# Reshaping a nanobody for a putative pterin-4-alpha-carbinolamine dehydratase

The target is a small protein annotated as a putative pterin-4-alpha-carbinolamine dehydratase. The site spans a strand, the loop and helix that follow it, and the C-terminal end of the chain.

Target sequence: MSELASKKCVPCQVGVLPLKGSALKELQKHLRGWDVIEEHHLYKTFKFPDFKTALTFTNKVGEIAEEQGHHPQICLTWGKVEIKVYTHKIQGLTESDFILAAKIDAIG

Starting nanobody: QVQLQESGGGLVQAGGSLRLSCVASGRTSGLYFMVWFRQAPGKERKFVAAIIGTSTAYAESVKGRFTISRDNAKNTVHLQMNSLKPEDTAVYYCHSTDLRTNEEYWGKGTQVTVSS

In silico complex, binder last:
């Protein structure tokens, strides 16, 4: 499993700057299939054979998000879940965003 | 690559029980999220039950009658089917998705026939 998936999300402190450039690329190496969009958010689409399977996955993502105190945007449709992760306080990316993405990858 | 093989199907009278098994071989990360589907003749394939980690989910038509469970030591997922009805007659498929690649894995299916 990814080294990141074993870490714990932490609250974003005041004055923290968003990750940029090579820091994003290094963290992205620990993920599979996540796009870094405009140095602002992580994005990935998950595909399933039906709605109930996608919903079951969505509920598991929700459990992880609550446990970690770090919450993604989740869009559920028939056979598809789109997940968008970023740190709202800074409107950008922190290590916790990558930790959450890695934990989501580890579900399967 | 994951390979899935179902077993335990057969012919049973209404009210009876069967226990299906799905054995996974290859990379075992797919066992964490396993789903049973079934397909009746002339019908579309439908969700029956899923297990993801310790969490389970069931189709409404099988709640209280079917139980999904996992045996990690044997890389096996089970579906215990009790109080079987003729409408449970179908080919039962086990399924897993590799969440890193979105690759789907399906077994070849096992026939369950419930007679009146």
């Amino acid at each position: 499993m990814s080294e990141l998936a074993s870490k714990k999300c932490v609250p974003c402190q005041v004055g923290v700057l968003p990750l940029k450039g090579s820091a994003l690329k290094e963290l992205q190496k620990h993920l599979r299939g996540w796009d870094v969009i405009e140095e602002h958010h992580l994005y990935k689409t998950f595909k399933f054979p039906d709605f109930k399977t996608a919903l079951t996955f969505t509920n598991k993502v929700g459990e992880i998000a609550e446990e970690q105190g770090h919450h993604p945007q989740i869009c559920l449709t028939w056979g598809k879940v789109e997940i968008k992760v970023y740190t709202h306080k800074i409107q950008g990316l922190t290590e916790s965003d990558f930790i959450l993405a890695a934990k989501i990858d580890a579900i399967g | 690559q994951v390979q899935l093989q179902e077993s335990g199907g057969g012919l049973v009278q209404a009210g009876g029980s069967l226990r299906l098994s799905c054995v996974a071989s290859g990379r075992t990360s797919g066992l964490y999220f396993m789903v049973w589907f079934r397909q009746a003749p002339g019908k579309e394939r439908k969700f029956v039950a899923a297990i993801i980690g310790t969490s389970t989910a069931y189709a409404e038509s099988v709640k209280g009658r079917f139980t999904i469970s996992r045996d990690n030591a044997k890389n096996t997922v089970h579906l215990q089917m009790n109080s079987l009805k003729p409408e449970d007659t179908a080919v039962y498929y086990c399924h897993s998705t590799d969440l890193r690649t979105n690759e789907e894995y399906w077994g070849k299916g096992t026939q369950v026939t419930v007679s009146s």

Residues are numbered sequentially along each chain, not by an antibody scheme. On the target, F46, F48, F57 and I107 form a hydrophobic patch, with basic R32, K44, K47, K52 and K60 nearby. Each step makes substitutions in the current lead, the best design so far. All structures and outcomes here come from computation, and none from experiment.

Step 1. S29D in CDR1 is paired with L99F in CDR3. S29 has no consistent contact, while L99 sits against target F46, F48, F57, I107 and G108 and makes a backbone hydrogen bond to K44. Predicted binding is sharply reduced. No reliable binding pose emerges, so there are no new contacts to inspect. The larger ring may be hard to accommodate with the loops as they stand.

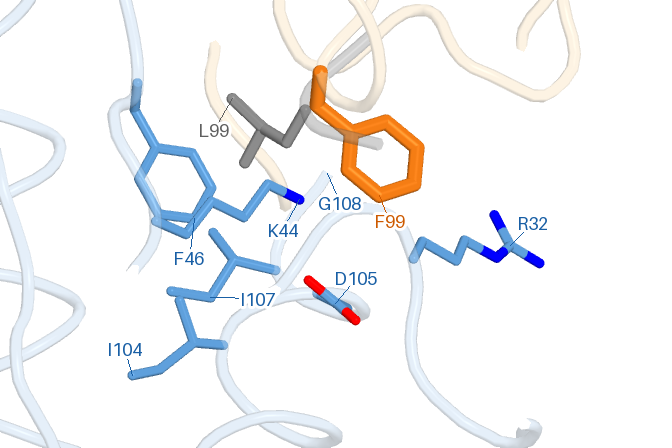
L99F, with the old side chain in gray, the new one in orange, and target residues including K44, F46 and I107 in blue. Throughout, dashed lines are the polar contacts of just the one model drawn; some don't hold up in repeat predictions, and the text doesn't count them.

Step 2. S55G and Y58F in CDR2 come with R100Y and N102V in CDR3. S55 and Y58 graze target E63 and K52, respectively, and R100 lies against the like-charged target R32. N102 hydrogen-bonds to the target backbone at T45 and K47 and rests on F46 and K47. The result is greatly reduced predicted binding and an uncertain pose. Valine's side chain cannot make those hydrogen bonds, which is one plausible cause.

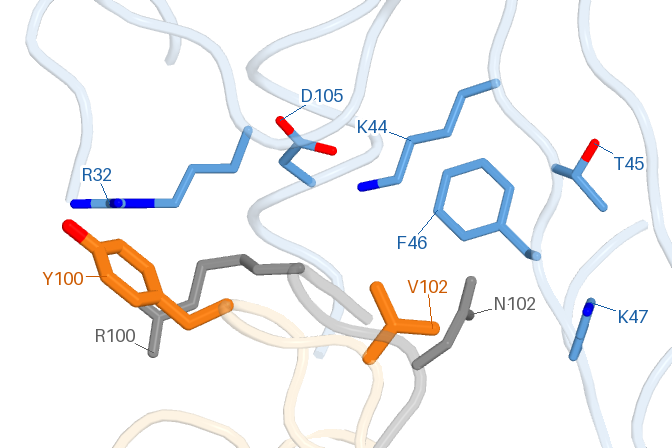
N102V and R100Y, overlaid on the lead's pose near target R32, T45 and K47.

Step 3. The substitutions are F33Y, A57I, T97N and E104L. F33, in CDR1, nestles among target F48, T53, T56 and F57. The others only brush the target: A57 at T56, T97 at K47 and F48, and E104 at P49. Predicted binding is much reduced, and the nanobody cannot be placed with confidence. Burying a tyrosine hydroxyl could be costly, though any of the four may contribute.

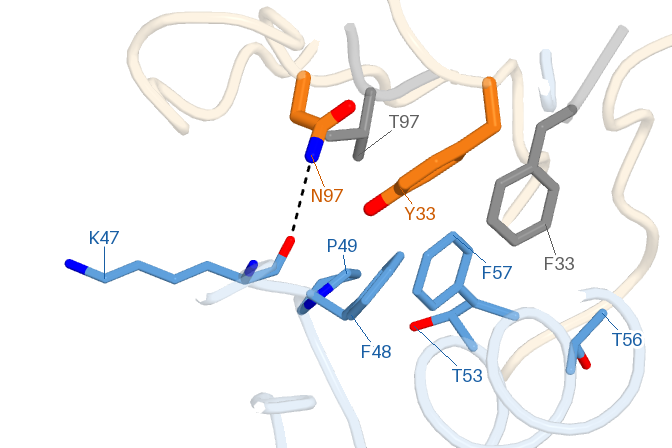
F33Y and T97N beside target F48, T53, T56 and F57.

Step 4. L99M and R100M put methionines in CDR3, where L99 meets the hydrophobic patch and R100 meets target R32. This pair leaves predicted binding strongly reduced, without a dependable pose. Two flexible side chains may define the loop's fit poorly, but there are no contacts to confirm it.

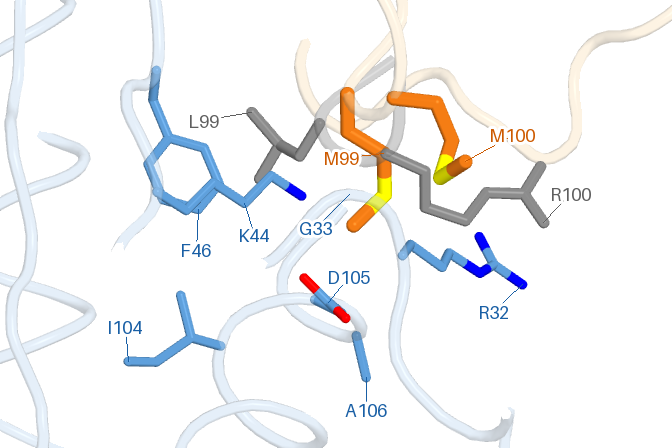
L99M and R100M near target R32, K44 and F46.

Step 5. L99F is now combined with N102D, changing both the leucine on the patch and the asparagine bonded to the target strand. Predicted binding is heavily reduced, and the pose is unresolved. Aspartate has nearly the shape of asparagine, but its side chain cannot donate a hydrogen bond and may be unwelcome beside backbone carbonyls.

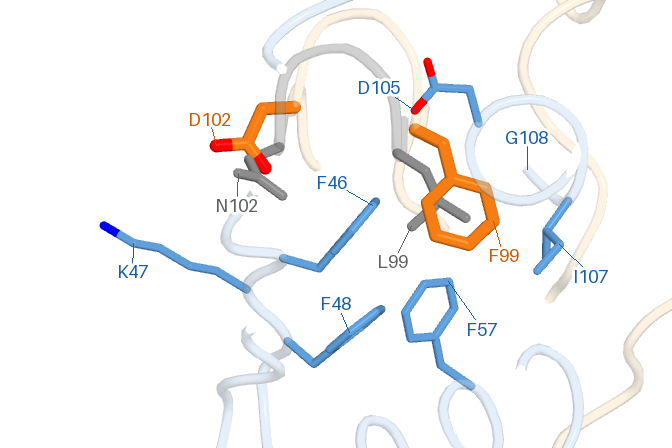
L99F and N102D, overlaid on the lead's pose near target F46, K47, F48 and F57.

Step 6. S29Y alters a CDR1 position with no regular partner, and I52S replaces a CDR2 residue lying against target K60 and I107. Predicted binding is far lower, with no clear placement on the target. Serine is probably too small and polar to cover that isoleucine and the lysine's hydrocarbon stem, although the added tyrosine could also matter.

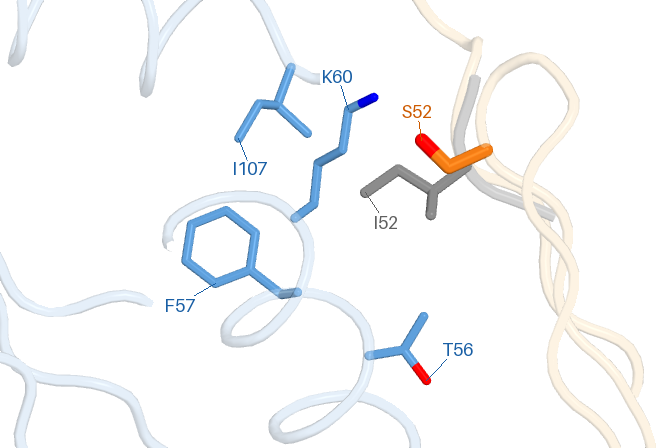
I52S, overlaid on the lead's pose near target K60 and I107.

Step 7. S29D is paired with E104Q in CDR3. S29 makes no lasting contact, and E104 just reaches target P49. Predicted binding is improved, and this design becomes the current lead. D29 still has no stable partner, but Q104 hydrogen-bonds to the backbone of target K47. An amide can donate a bond that glutamate cannot, so this extra hold on the strand is the likelier explanation.

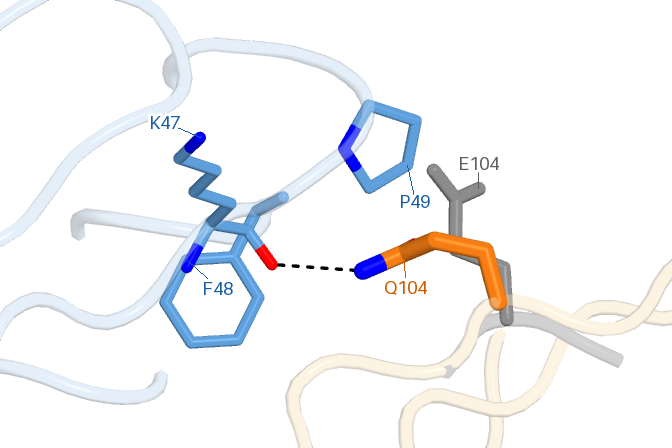
E104Q beside target K47, F48 and P49.

Step 8. G53H and A57Y enlarge two CDR2 residues. G53 skims target G108, and in the current lead A57 rests on target T56. Together they give greatly reduced predicted binding and no trustworthy pose. There may be too little room for rings here, or the loop may need glycine's backbone freedom.

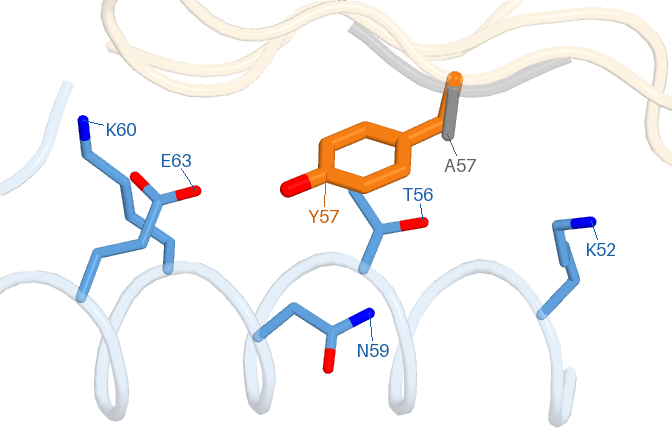
A57Y, overlaid on the lead's pose near target K52, T56 and K60.

Step 9. L31F in CDR1 accompanies N102L. L31 lightly touches target G108, while N102 bonds to the strand at T45 and K47. Predicted binding is sharply reduced. The modelled nanobody adopts a different pose, with F31 on target S22 and E26, and L102 on target E3, L4 and H30. Trading the strand bonds for hydrophobic surface may remove what specifies the original site.

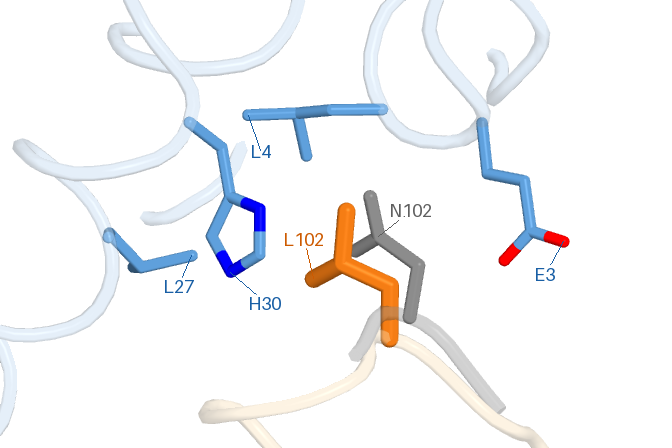
N102L, with the two designs overlaid near target E3, L4 and H30.

Step 10. F33Y comes with H95D in CDR3. F33 contacts target F48, T53, T56 and F57, and H95 leans on target P49. Predicted binding is much reduced, leaving the pose in doubt. Both substitutions bring more polar groups to largely nonpolar contacts. The F33Y shared with step 3 casts suspicion on the hydroxyl without isolating it.

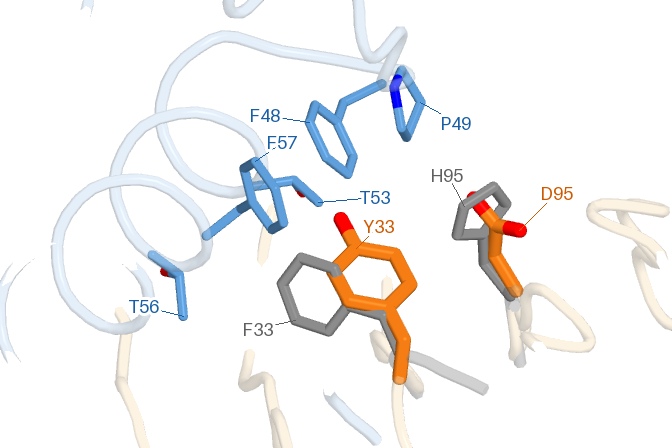
F33Y and H95D, overlaid on the lead's pose near target F48, P49 and F57.

Step 11. Y32N in CDR1 is combined with L99F. In the current lead, Y32 has no persistent contact, while L99 touches target F46, F48, F57 and I107 and bonds to K44. The pair gives improved predicted binding and is carried forward. N32 hydrogen-bonds to the target backbone at A106 and I107 and lies against I107 and G108. F99 keeps the leucine's contacts and adds target G108. Elsewhere, the binder's S55 loses a hydrogen bond to target E63, and its A57 and T97 ease off target T56 and F48. This design contains both substitutions from step 1, so context matters: perhaps N32, Q104 or both let the loops settle around the larger ring.

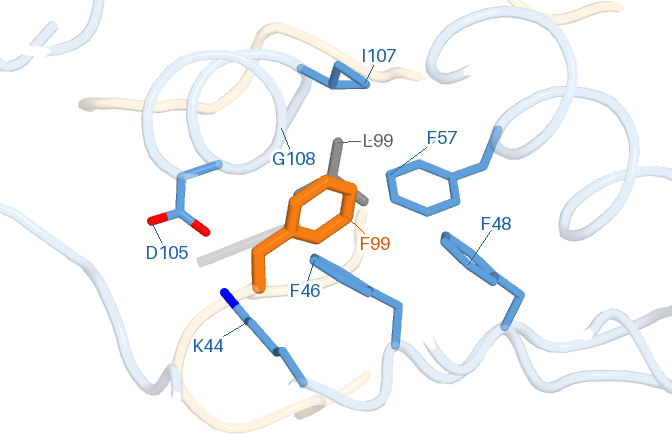
L99F among target F46, F48, F57, I107 and G108.

Step 12. F33G removes the ring that now touches target F48, T53, T56, F57 and I107, while A50S changes a CDR2 residue grazing target T56. Predicted binding is strongly reduced, and no convincing pose is found. Glycine would probably leave a cavity at the center of the interface.

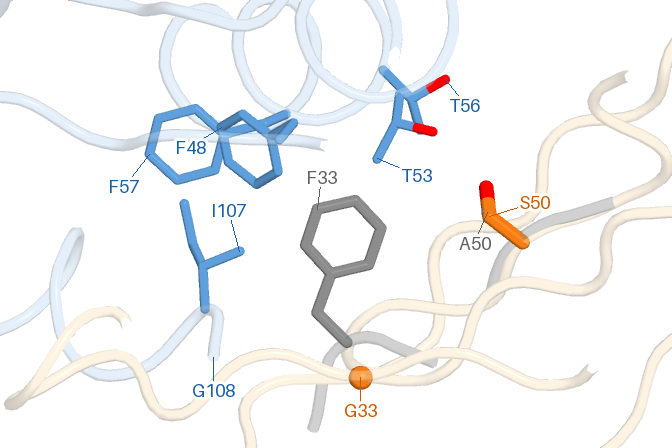
F33G and A50S, overlaid on the lead's pose near target F48, T56 and F57.

Step 13. D29E, G30A, T54N and R100E span all three CDRs. D29 and T54 lack regular contacts, G30 brushes target R32 and G108, and R100 lies against that same arginine. Predicted binding is improved, and all four enter the current lead. E100 stays against target R32, E29 grazes target G108, N54 grazes target K60, and A30 has no stable contact. The binder's T97 returns to target F48, while its N32 slips off target G108. An acid should suit the neighboring arginine better than another positive charge, though no salt bridge is seen and the credit cannot be divided.

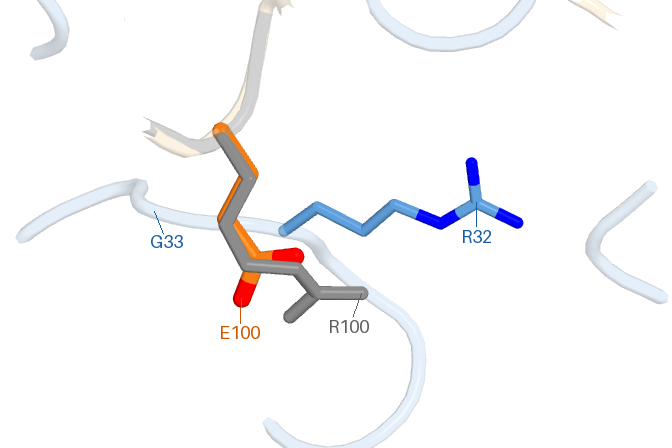
R100E beside target R32 and G33.

Step 14. S55D and Y58F modify CDR2, where S55 lightly touches target K60 and E63, and Y58 skims target K52. Predicted binding is essentially unchanged, so the current lead stays. D55 forms a salt bridge with target K60 but also sits near the negative E63, and the two effects may cancel. F58 keeps the tyrosine's glancing contact.

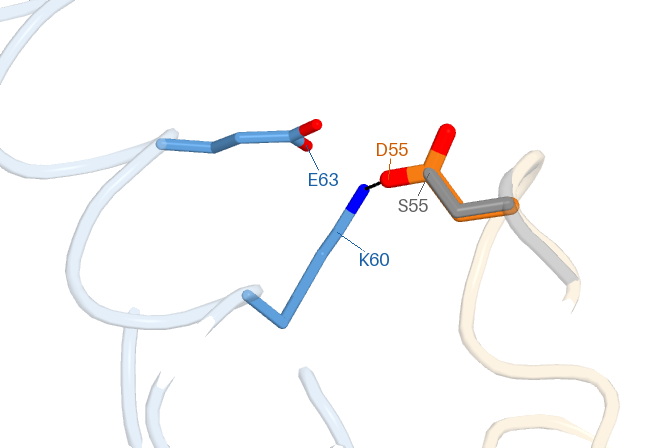
S55D beside target K60 and E63.

Step 15. R27W in CDR1 is paired with N102G. R27 just reaches target G108, and N102 holds the strand from T45 to K47. The outcome is heavily reduced predicted binding. Neither new residue keeps a consistent contact, and the binder's F33 and T97 lose their packing against target T56 and F48, respectively. Removing the asparagine's bonds may loosen the surrounding interface too.

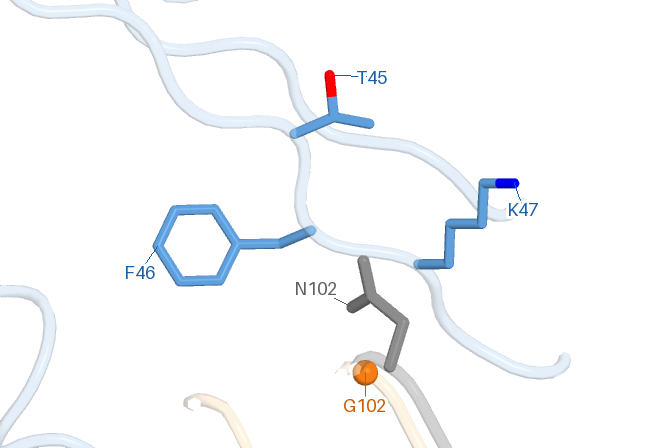
N102G beside target T45, F46 and K47.

Step 16. E100F and N102K replace the glutamate next to target R32 and the asparagine on the target strand. Predicted binding is greatly reduced, with no well-defined pose. Lysine is probably too long to reproduce the backbone bonds, and both changes make CDR3 more positive beside a basic surface.

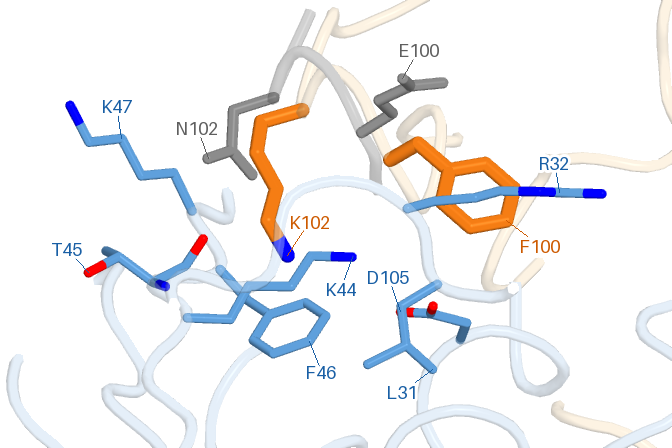
N102K and E100F, overlaid on the lead's pose near target R32, K44, T45 and K47.

The best design overall comes from step 13, with predicted binding greatly improved over the start and a confidently modelled interface. Relative to the starting nanobody, it carries S29E, G30A, Y32N, T54N, L99F, R100E and E104Q.

Final nanobody: QVQLQESGGGLVQAGGSLRLSCVASGRTEALNFMVWFRQAPGKERKFVAAIIGNSTAYAESVKGRFTISRDNAKNTVHLQMNSLKPEDTAVYYCHSTDFETNEQYWGKGTQVTVSS

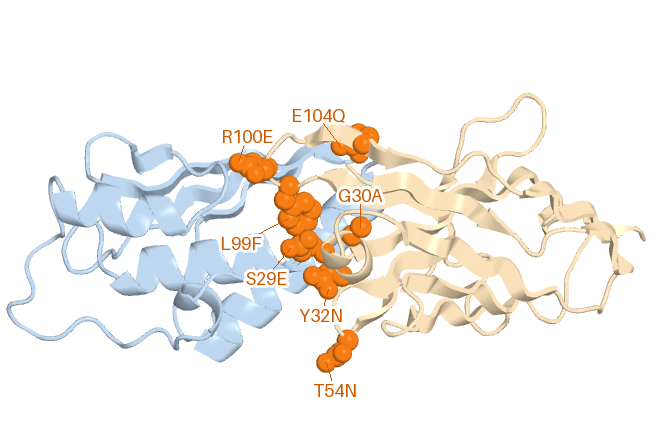
The final complex, with the target in pale blue, the nanobody in pale orange, and side chains that differ from the start as orange spheres.

For this target, the predictions favor a binder with a hydrophobic center. F33 and F99 cover the patch around target F48 and F57, although phenylalanine at 99 succeeds only in designs that also carry N32 and Q104. I52 adds nonpolar contact with target T56, K60 and I107. The binder's F37, H95 and W106 surround target P49, and its F47 meets target K52 and T53.

Beside that center, the predictions favor neutral amides at binder positions 102 and 104, hydrogen-bonded to the backbone of the target strand. Every design replacing N102 fares far worse, though each also carries other substitutions. Glutamate at 100 appears to suit target R32, whereas an acid at 55, near both target K60 and E63, shows no net gain. The predictions argue against removing or hydroxylating the F33 ring, putting small polar or acidic residues at 52 and 95, and adding bulk at 53 and 57, with the same caution that none of these changes is tested alone.